The binder covers one face of a helix, plus a little of a neighbouring strand, on the CRISPR-associated endoribonuclease Cas2 from an unclassified Candidatus Margulisiibacteriota organism. It is a 63-residue minibinder that meets this surface with an N-terminal loop and two helices.

Target, possibly one domain of the full protein: MFVIVTFDIVQAPTRREMGRRIYRVAKVMKAFGHRVQKSVFECHLDNPQIETLKMRIMMEINIELGDNVRFYKVCNSCFEKIEVLGMEGVTEDQEVYIF

Starting binder: NFYSSDEERRAALRQAQRLELALAKRAHRLAKKESDPARKAELRDKEKIHLDIYFMAQRRLQQ

Predicted starting complex, target first:
Amino acid sequence: MFVIVTFDIVQAPTRREMGRRIYRVAKVMKAFGHRVQKSVFECHLDNPQIETLKMRIMMEINIELGDNVRFYKVCNSCFEKIEVLGMEGVTEDQEVYIF
Amino acid sequence: NFYSSDEERRAALRQAQRLELALAKRAHRLAKKESDPARKAELRDKEKIHLDIYFMAQRRLQQ
Repeated sequence: MFVIVTFDIVQAPTRREMGRRIYRVAKVMKAFGHRVQKSVFECHLDNPQIETLKMRIMMEINIELGDNVRFYKVCNSCFEKIEVLGMEGVTEDQEVYIF
Repeated sequence: NFYSSDEERRAALRQAQRLELALAKRAHRLAKKESDPARKAELRDKEKIHLDIYFMAQRRLQQ
């Protein structure tokens, strides 16, 4: 299943702490997907992996300070229609096996 | 809405919880065998992270 994950980390209490939370969220995200923009990852995950990712992210963000993460589930037909202007294309699922 | 049903969401969450508990138990066993203090501390930290996720999943299943 293709999921786009975006995050917005608030500069509170300090810029230094904001930077630390951004780094930690990105580190979690790199285990699950490909970074396509500063705060945007493209992921091919199953349902349990999505729930694990949500919980891993919750350990690194602070919702009370206004940190927020969005998950966009993209159906297969919609995934095939994603258009990119630029050098890199949409992240492909390279481990798909057809039996 | 992200899932087709609440049952589908709960099934995904239970499976994630089972995997995290298994990872916590593995980290615990490896930490008991480890003689290097720095590596042992890393394994105990991993165990803690996996247990934190296990309890988070448990709370979400109660919602």

The covered helix runs from the target's N47 and P48, past E51, to a methionine-rich stretch at M55, M58 and M59. The strand contributes F71 and K73. All structures and outcomes here are computed predictions, judged at the interface, and none has been measured. Each round edits the best design so far and is compared with it, and only gains are carried forward.

## Round 1: I49T

I49, in the binder's second helix, rests against the target's M59. What happens when it becomes threonine?

Prediction: A large loss, with no reliable binding pose. Threonine keeps the branched shape but is shorter and carries a hydroxyl, which probably suits the nonpolar methionine poorly.

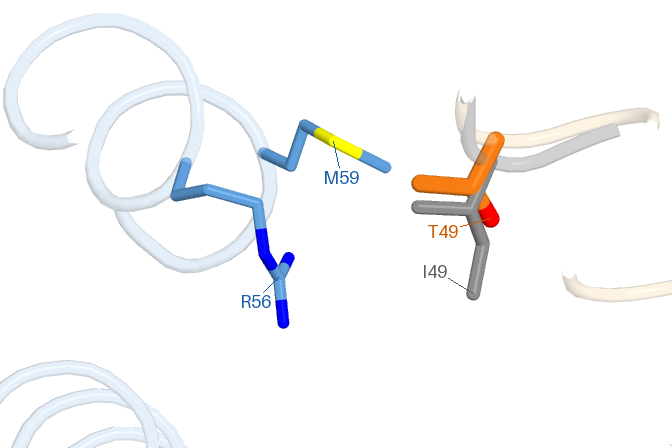
I49T overlaid on the earlier pose near R56 and M59, with the old side chain gray, the new one orange and target residues blue. In every panel, a dashed line is a polar contact in that particular model; some don't hold up in repeat predictions, and the text doesn't count them.

## Round 2: I53V

The binder's I53, also in helix 2, lies against the target's M55 and R56. How does valine, one carbon smaller, compare?

Prediction: A gain, and I53V is kept. V53 holds both contacts, and the binder's F2 now also touches the target's V3. The smaller side chain may let the binder settle more comfortably.

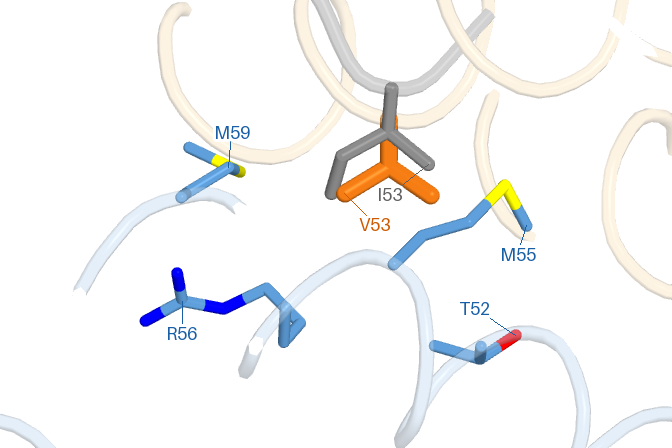
I53V with target residues T52, M55, R56 and M59.

## Round 3: D52Q

D52, in binder helix 2, touches the target's M59. What does glutamine do here?

Prediction: The design gains, so D52Q joins I53V. Q52 still meets M59, while the binder's M56 shifts from the target's M58 to M59. Removing a negative charge beside a methionine is the likely benefit.

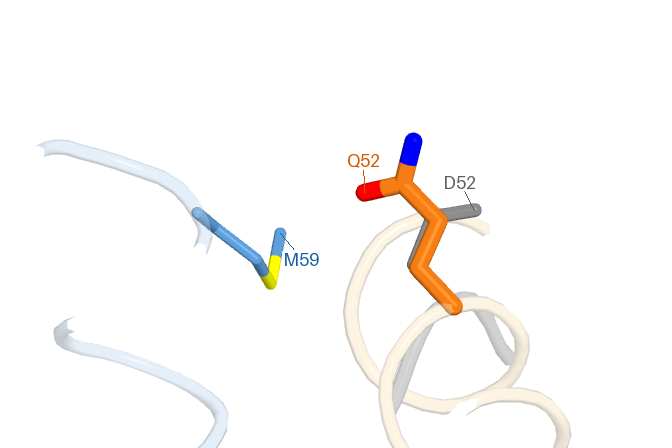
D52Q beside the target's M59.

## Round 4: Y3F

Y3, in the binder's loop, contacts the target's N47 and E51 and hydrogen-bonds to E51. What follows from removing its hydroxyl?

Prediction: The result is a large loss. F3 has no consistent contact with the target. The ring alone cannot donate a hydrogen bond, which suggests that the link to E51 helps hold the loop in place.

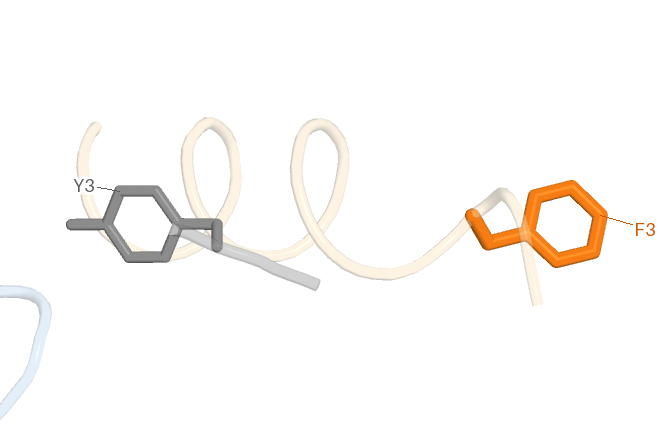
Y3F with the old binder overlaid on the new pose, where no target residue is close enough to draw.

## Round 5: A12G

A12, in the binder's first helix, sits against the target's N47. How does glycine fare?

Prediction: It brings a large loss. G12 only grazes the target's N47, P48 and E51. Alanine's methyl group probably fills a small space here, and glycine also tends to loosen a helix.

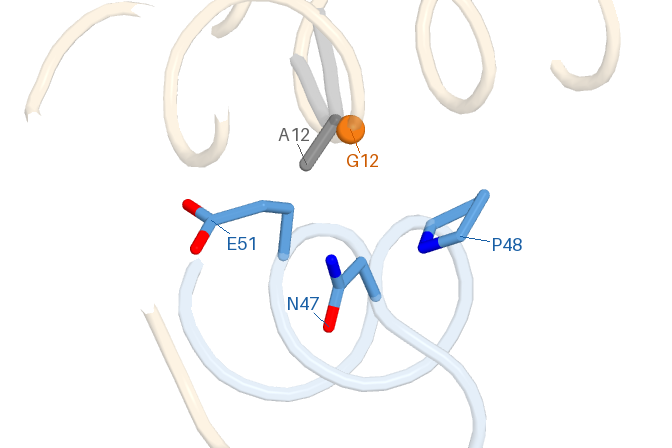
A12G with target residues N47, P48 and E51.

## Round 6: E8N

In the best design so far, E8 of binder helix 1 hydrogen-bonds to the target's N47. What if it is asparagine?

Prediction: A large loss follows, and the model cannot place the binder with confidence. Asparagine can form hydrogen bonds, but it is shorter and uncharged, so it may fail to reach or hold N47.

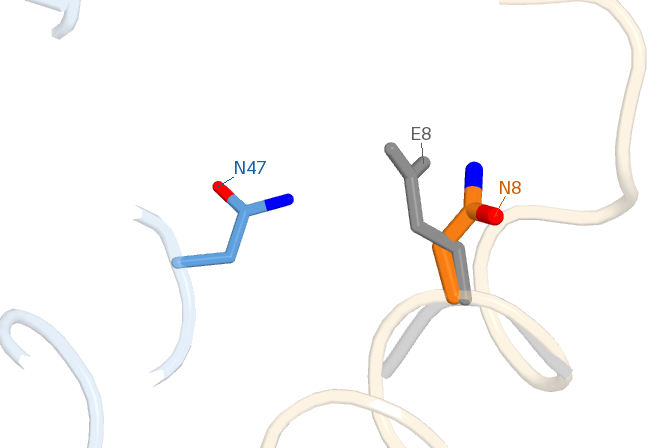
E8N overlaid on the earlier pose, beside the target's N47.

## Round 7: A12W

The binder's A12 touches the target's N47 with just a methyl group. What does tryptophan make of this spot?

Prediction: The loss is large, and no dependable pose emerges. The double ring probably collides with the start of the target helix. Taken with glycine, this points to a space sized for alanine.

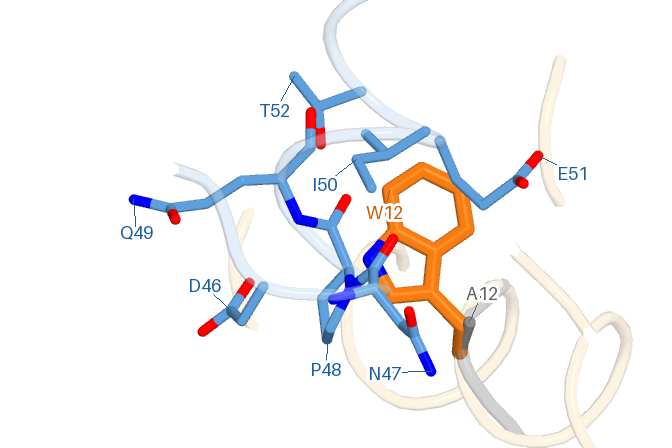
A12W overlaid on the earlier pose, among target residues including N47, P48 and E51.

## Round 8: F2I/I49P

The binder's loop residue F2 lies against the target's I50, F71 and K73, with a backbone hydrogen bond to K73. Binder I49 now touches the target's R56. What do isoleucine and proline do together?

Prediction: The pair gives a loss. I2 keeps I50 and K73 but loses F71 and the hydrogen bond. P49 only skims R56 and M59, while binder A12 picks up the target's P48. The missing aromatic ring, proline's strain on a helix, or both could be responsible.

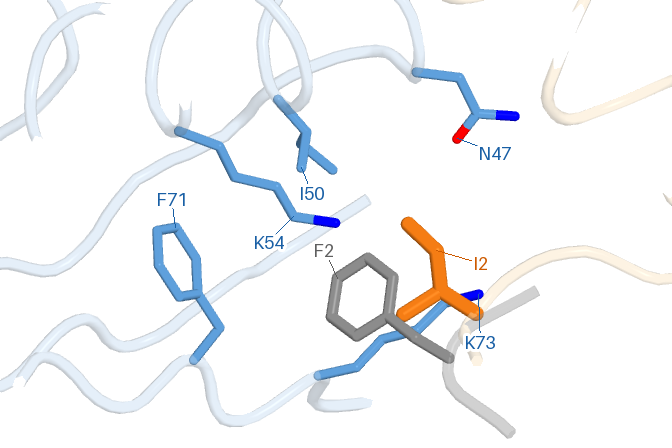
F2I with target residues N47, I50, K54, F71 and K73.

## Round 9: Q52W/M56W

In binder helix 2, Q52 touches the target's M59, and M56 touches M55 and M59. How do two tryptophans fare against these methionines?

Prediction: A large loss, without a trustworthy pose. Aromatic rings often pair well with methionine, but two big ones a turn apart may hold the helices apart. Neither edit can be blamed individually.

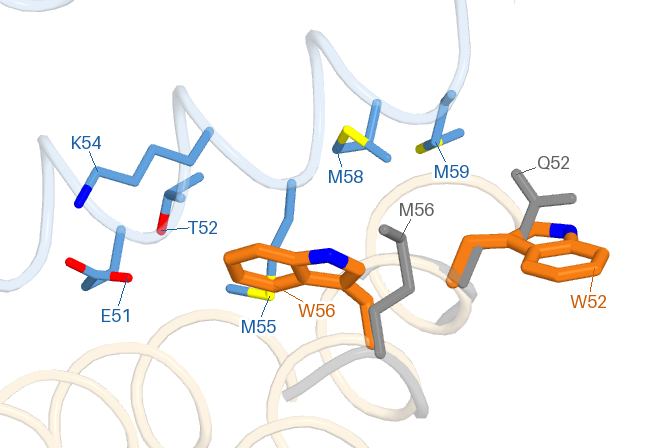
Q52W/M56W overlaid on the earlier pose, near target residues including M55, M58 and M59.

## Round 10: L13K

L13, in binder helix 1, leans on the target's E51 and M55. What happens with lysine?

Prediction: The design suffers a large loss, and its placement becomes uncertain. Lysine could in principle pair with E51, but a charge in this nonpolar packing position probably costs more than it returns.

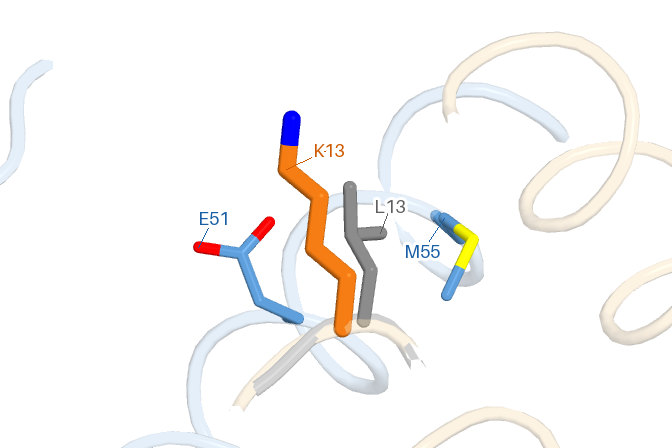
L13K overlaid on the earlier pose, with the target's E51 and M55.

## Round 11: V53W/M56Y

Binder V53 meets the target's M55 and R56, and binder M56 meets M55 and M59. What comes of making both aromatic?

Prediction: This pair is a large loss, with no convincing pose. Crowding is a likely cause and would fit the earlier gain from shrinking position 53, though the two edits are not separated.

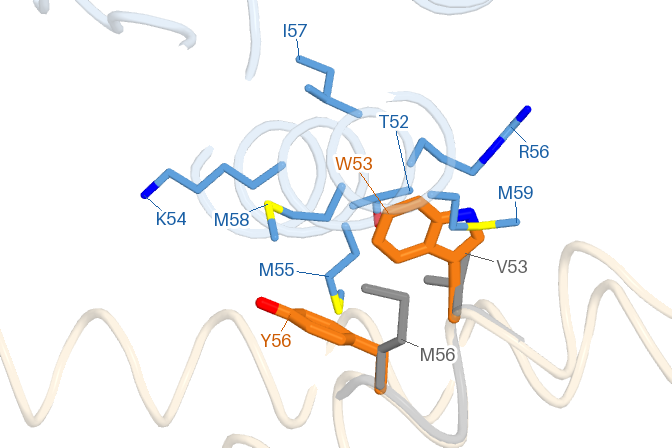
V53W/M56Y overlaid on the earlier pose, among target residues including M55, R56, M58 and M59.

## Round 12: E20K

E20, in binder helix 1, only brushes the target's T52. What does reversing its charge do?

Prediction: It causes a large loss, leaving the pose unresolved. So faint a contact does not explain this. A positive charge might be unwelcome near the target's R56 or among the binder's own basic residues.

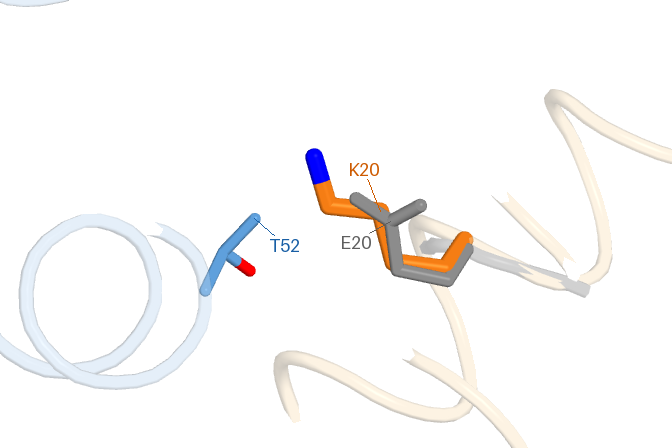
E20K overlaid on the earlier pose, near the target's T52.

## Round 13: A16V

A16, in binder helix 1, sits on the target's P48. How does valine compare?

Prediction: The outcome is a large loss. V16 still touches P48, and binder A12 now does too, but binder L13 loses the target's M55. The branched side chain may wedge helix 1 out of position.

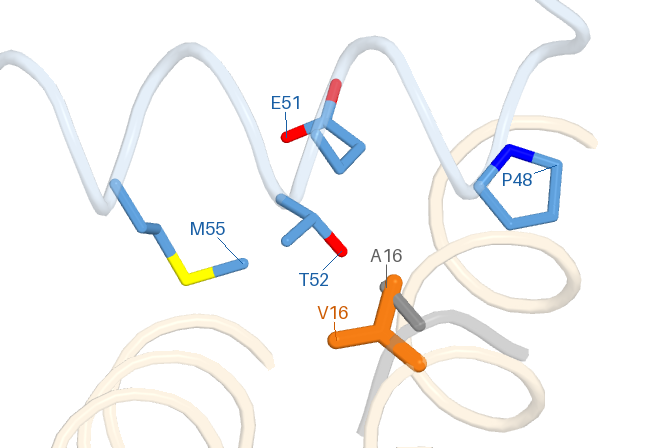
A16V with target residues P48, E51, T52 and M55.

## Round 14: A12P/E20R

Binder A12 rests on the target's N47, and binder E20 lightly touches T52. What do proline and arginine bring?

Prediction: A large loss, with no settled pose. Proline may distort helix 1, and arginine repeats the charge reversal of E20K. Either could be enough.

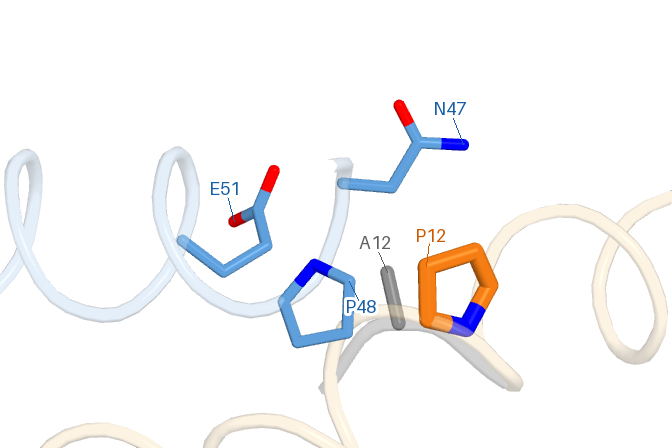
A12P overlaid on the earlier pose, with the target's N47, P48 and E51.

## Round 15: A16Y

The binder's A16 contacts the target's P48. What happens if it carries a tyrosine ring?

Prediction: A large loss results, and the binder has no reliable placement. Tyrosine can stack on proline, but as with valine, there seems to be too little room where these helices meet.

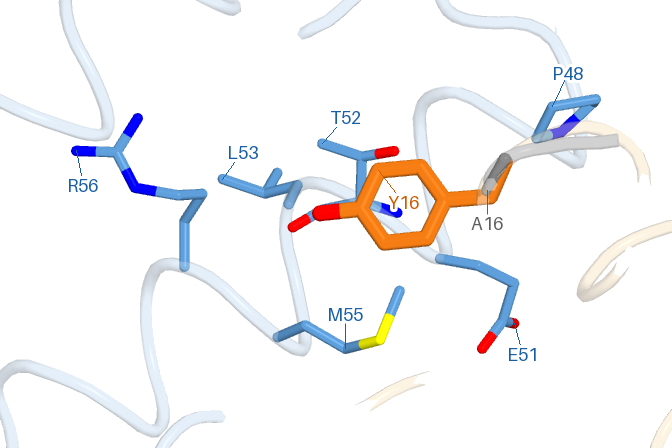
A16Y overlaid on the earlier pose, among target residues including P48, E51, T52 and M55.

## Round 16: L13I/Q15D

In binder helix 1, L13 touches the target's E51 and M55, and Q15 touches P48. How do isoleucine and aspartate fare together?

Prediction: They give a gain, and both are carried forward. I13 keeps E51 but not M55, D15 stays on P48, and binder M56 moves from the target's M59 back to M58. Position 13 remains nonpolar, and aspartate might suit the partial positive charge at the start of the target helix. The contacts do not explain the gain or show which edit supplies it.

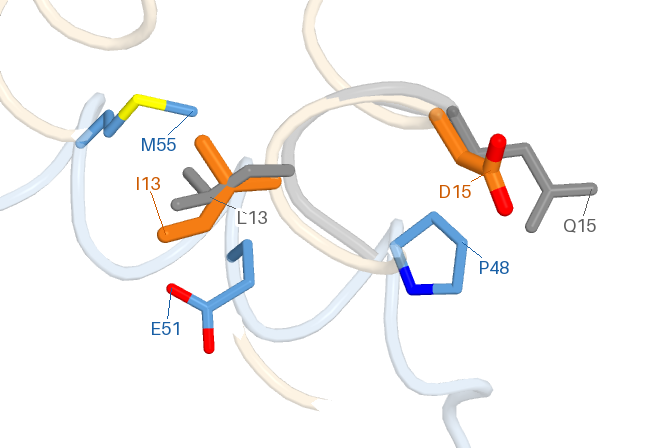
L13I/Q15D with target residues P48, E51 and M55.

## Round 17: Q52A

Binder Q52 lies against the target's M59. What changes if it is trimmed to alanine?

Prediction: Essentially no change, so Q52 stays. A52 still touches M59. This suggests that the earlier gain came from shedding aspartate, and that glutamine's amide adds little.

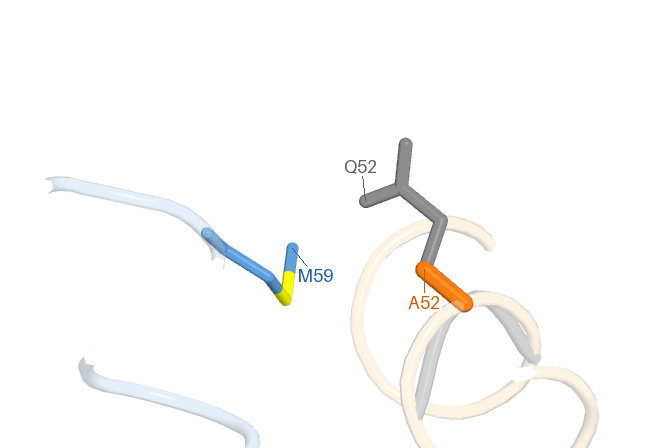
Q52A beside the target's M59.

## Round 18: A57V

A57, in binder helix 2, sits against the target's M55. What does valine do there?

Prediction: It produces a large loss. V57 keeps M55, binder E20 hydrogen-bonds to the target's T52, and binder V53 also reaches T52. Binder M56 trades M58 for M59. The added bulk probably shifts the helices into a poorer fit, despite the new contacts.

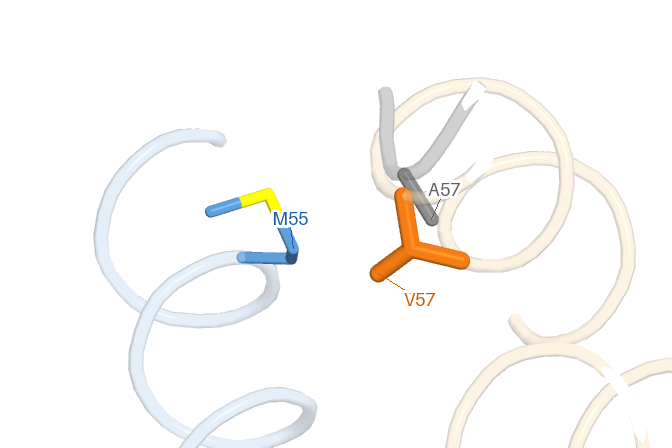
A57V beside the target's M55.

## Round 19: V53L/R60Q

Binder V53 touches the target's M55 and R56. Binder R60, later in helix 2, forms a salt bridge with the target's E51, rests on M55 and lies near the like-charged K54. What do leucine and glutamine do?

Prediction: Together they make a loss. L53 adds M59 to its contacts, Q60 hardly reaches E51 or M55, and binder M56 switches from M58 to M59. Losing the salt bridge may outweigh any relief from K54, but the larger residue at 53 could also contribute.

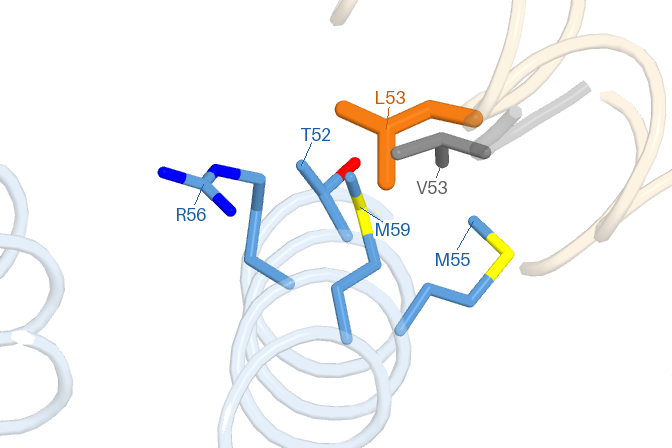
V53L with target residues T52, M55, R56 and M59.

## What this target wants

The best design overall carries L13I/Q15D/D52Q/I53V. It shows a large predicted gain over the start, and its interface is modelled with confidence.

Final binder: NFYSSDEERRAAIRDAQRLELALAKRAHRLAKKESDPARKAELRDKEKIHLQVYFMAQRRLQQ

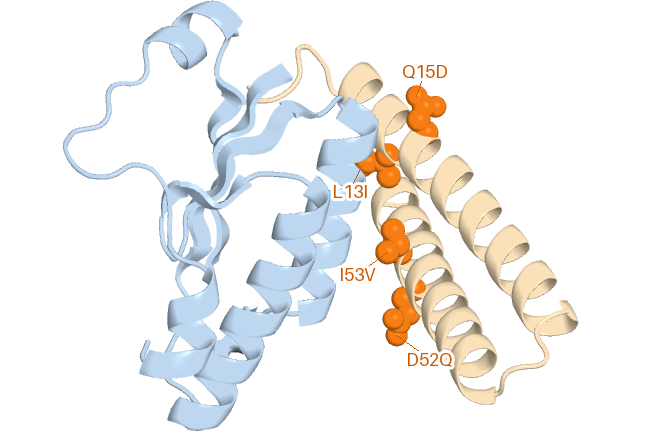
The final complex, with the target pale blue, the binder pale orange and the side chains that differ from the start as orange spheres.

The predictions favor keeping specific polar partners for the target's N47 and E51. Binder E8 hydrogen-bonds to N47 and Y3 to E51, and even conservative replacements bring large losses. R60's salt bridge to E51 and F2's seat on I50, F71 and K73 also look worth keeping, although each is tested only in a paired edit.

Where the helices meet closely, the models prefer small side chains: alanine at binder positions 12, 16 and 57, facing the target's N47, P48 and M55 respectively. Around the target's methionines they favor moderate nonpolar residues, with I49, V53 and M56 on the binder, and a neutral glutamine or alanine at 52. Nearer the start of the target helix, I13 and D15 are favored as a pair.

The changes predicted to hurt are added bulk at the three alanines, glycine at 12, threonine at 49 and positive charge at 13 or 20. Paired large aromatics in helix 2, and the edit pairs that put proline in a helix, also lose. On this surface, a close fit appears to matter more than extra contacts.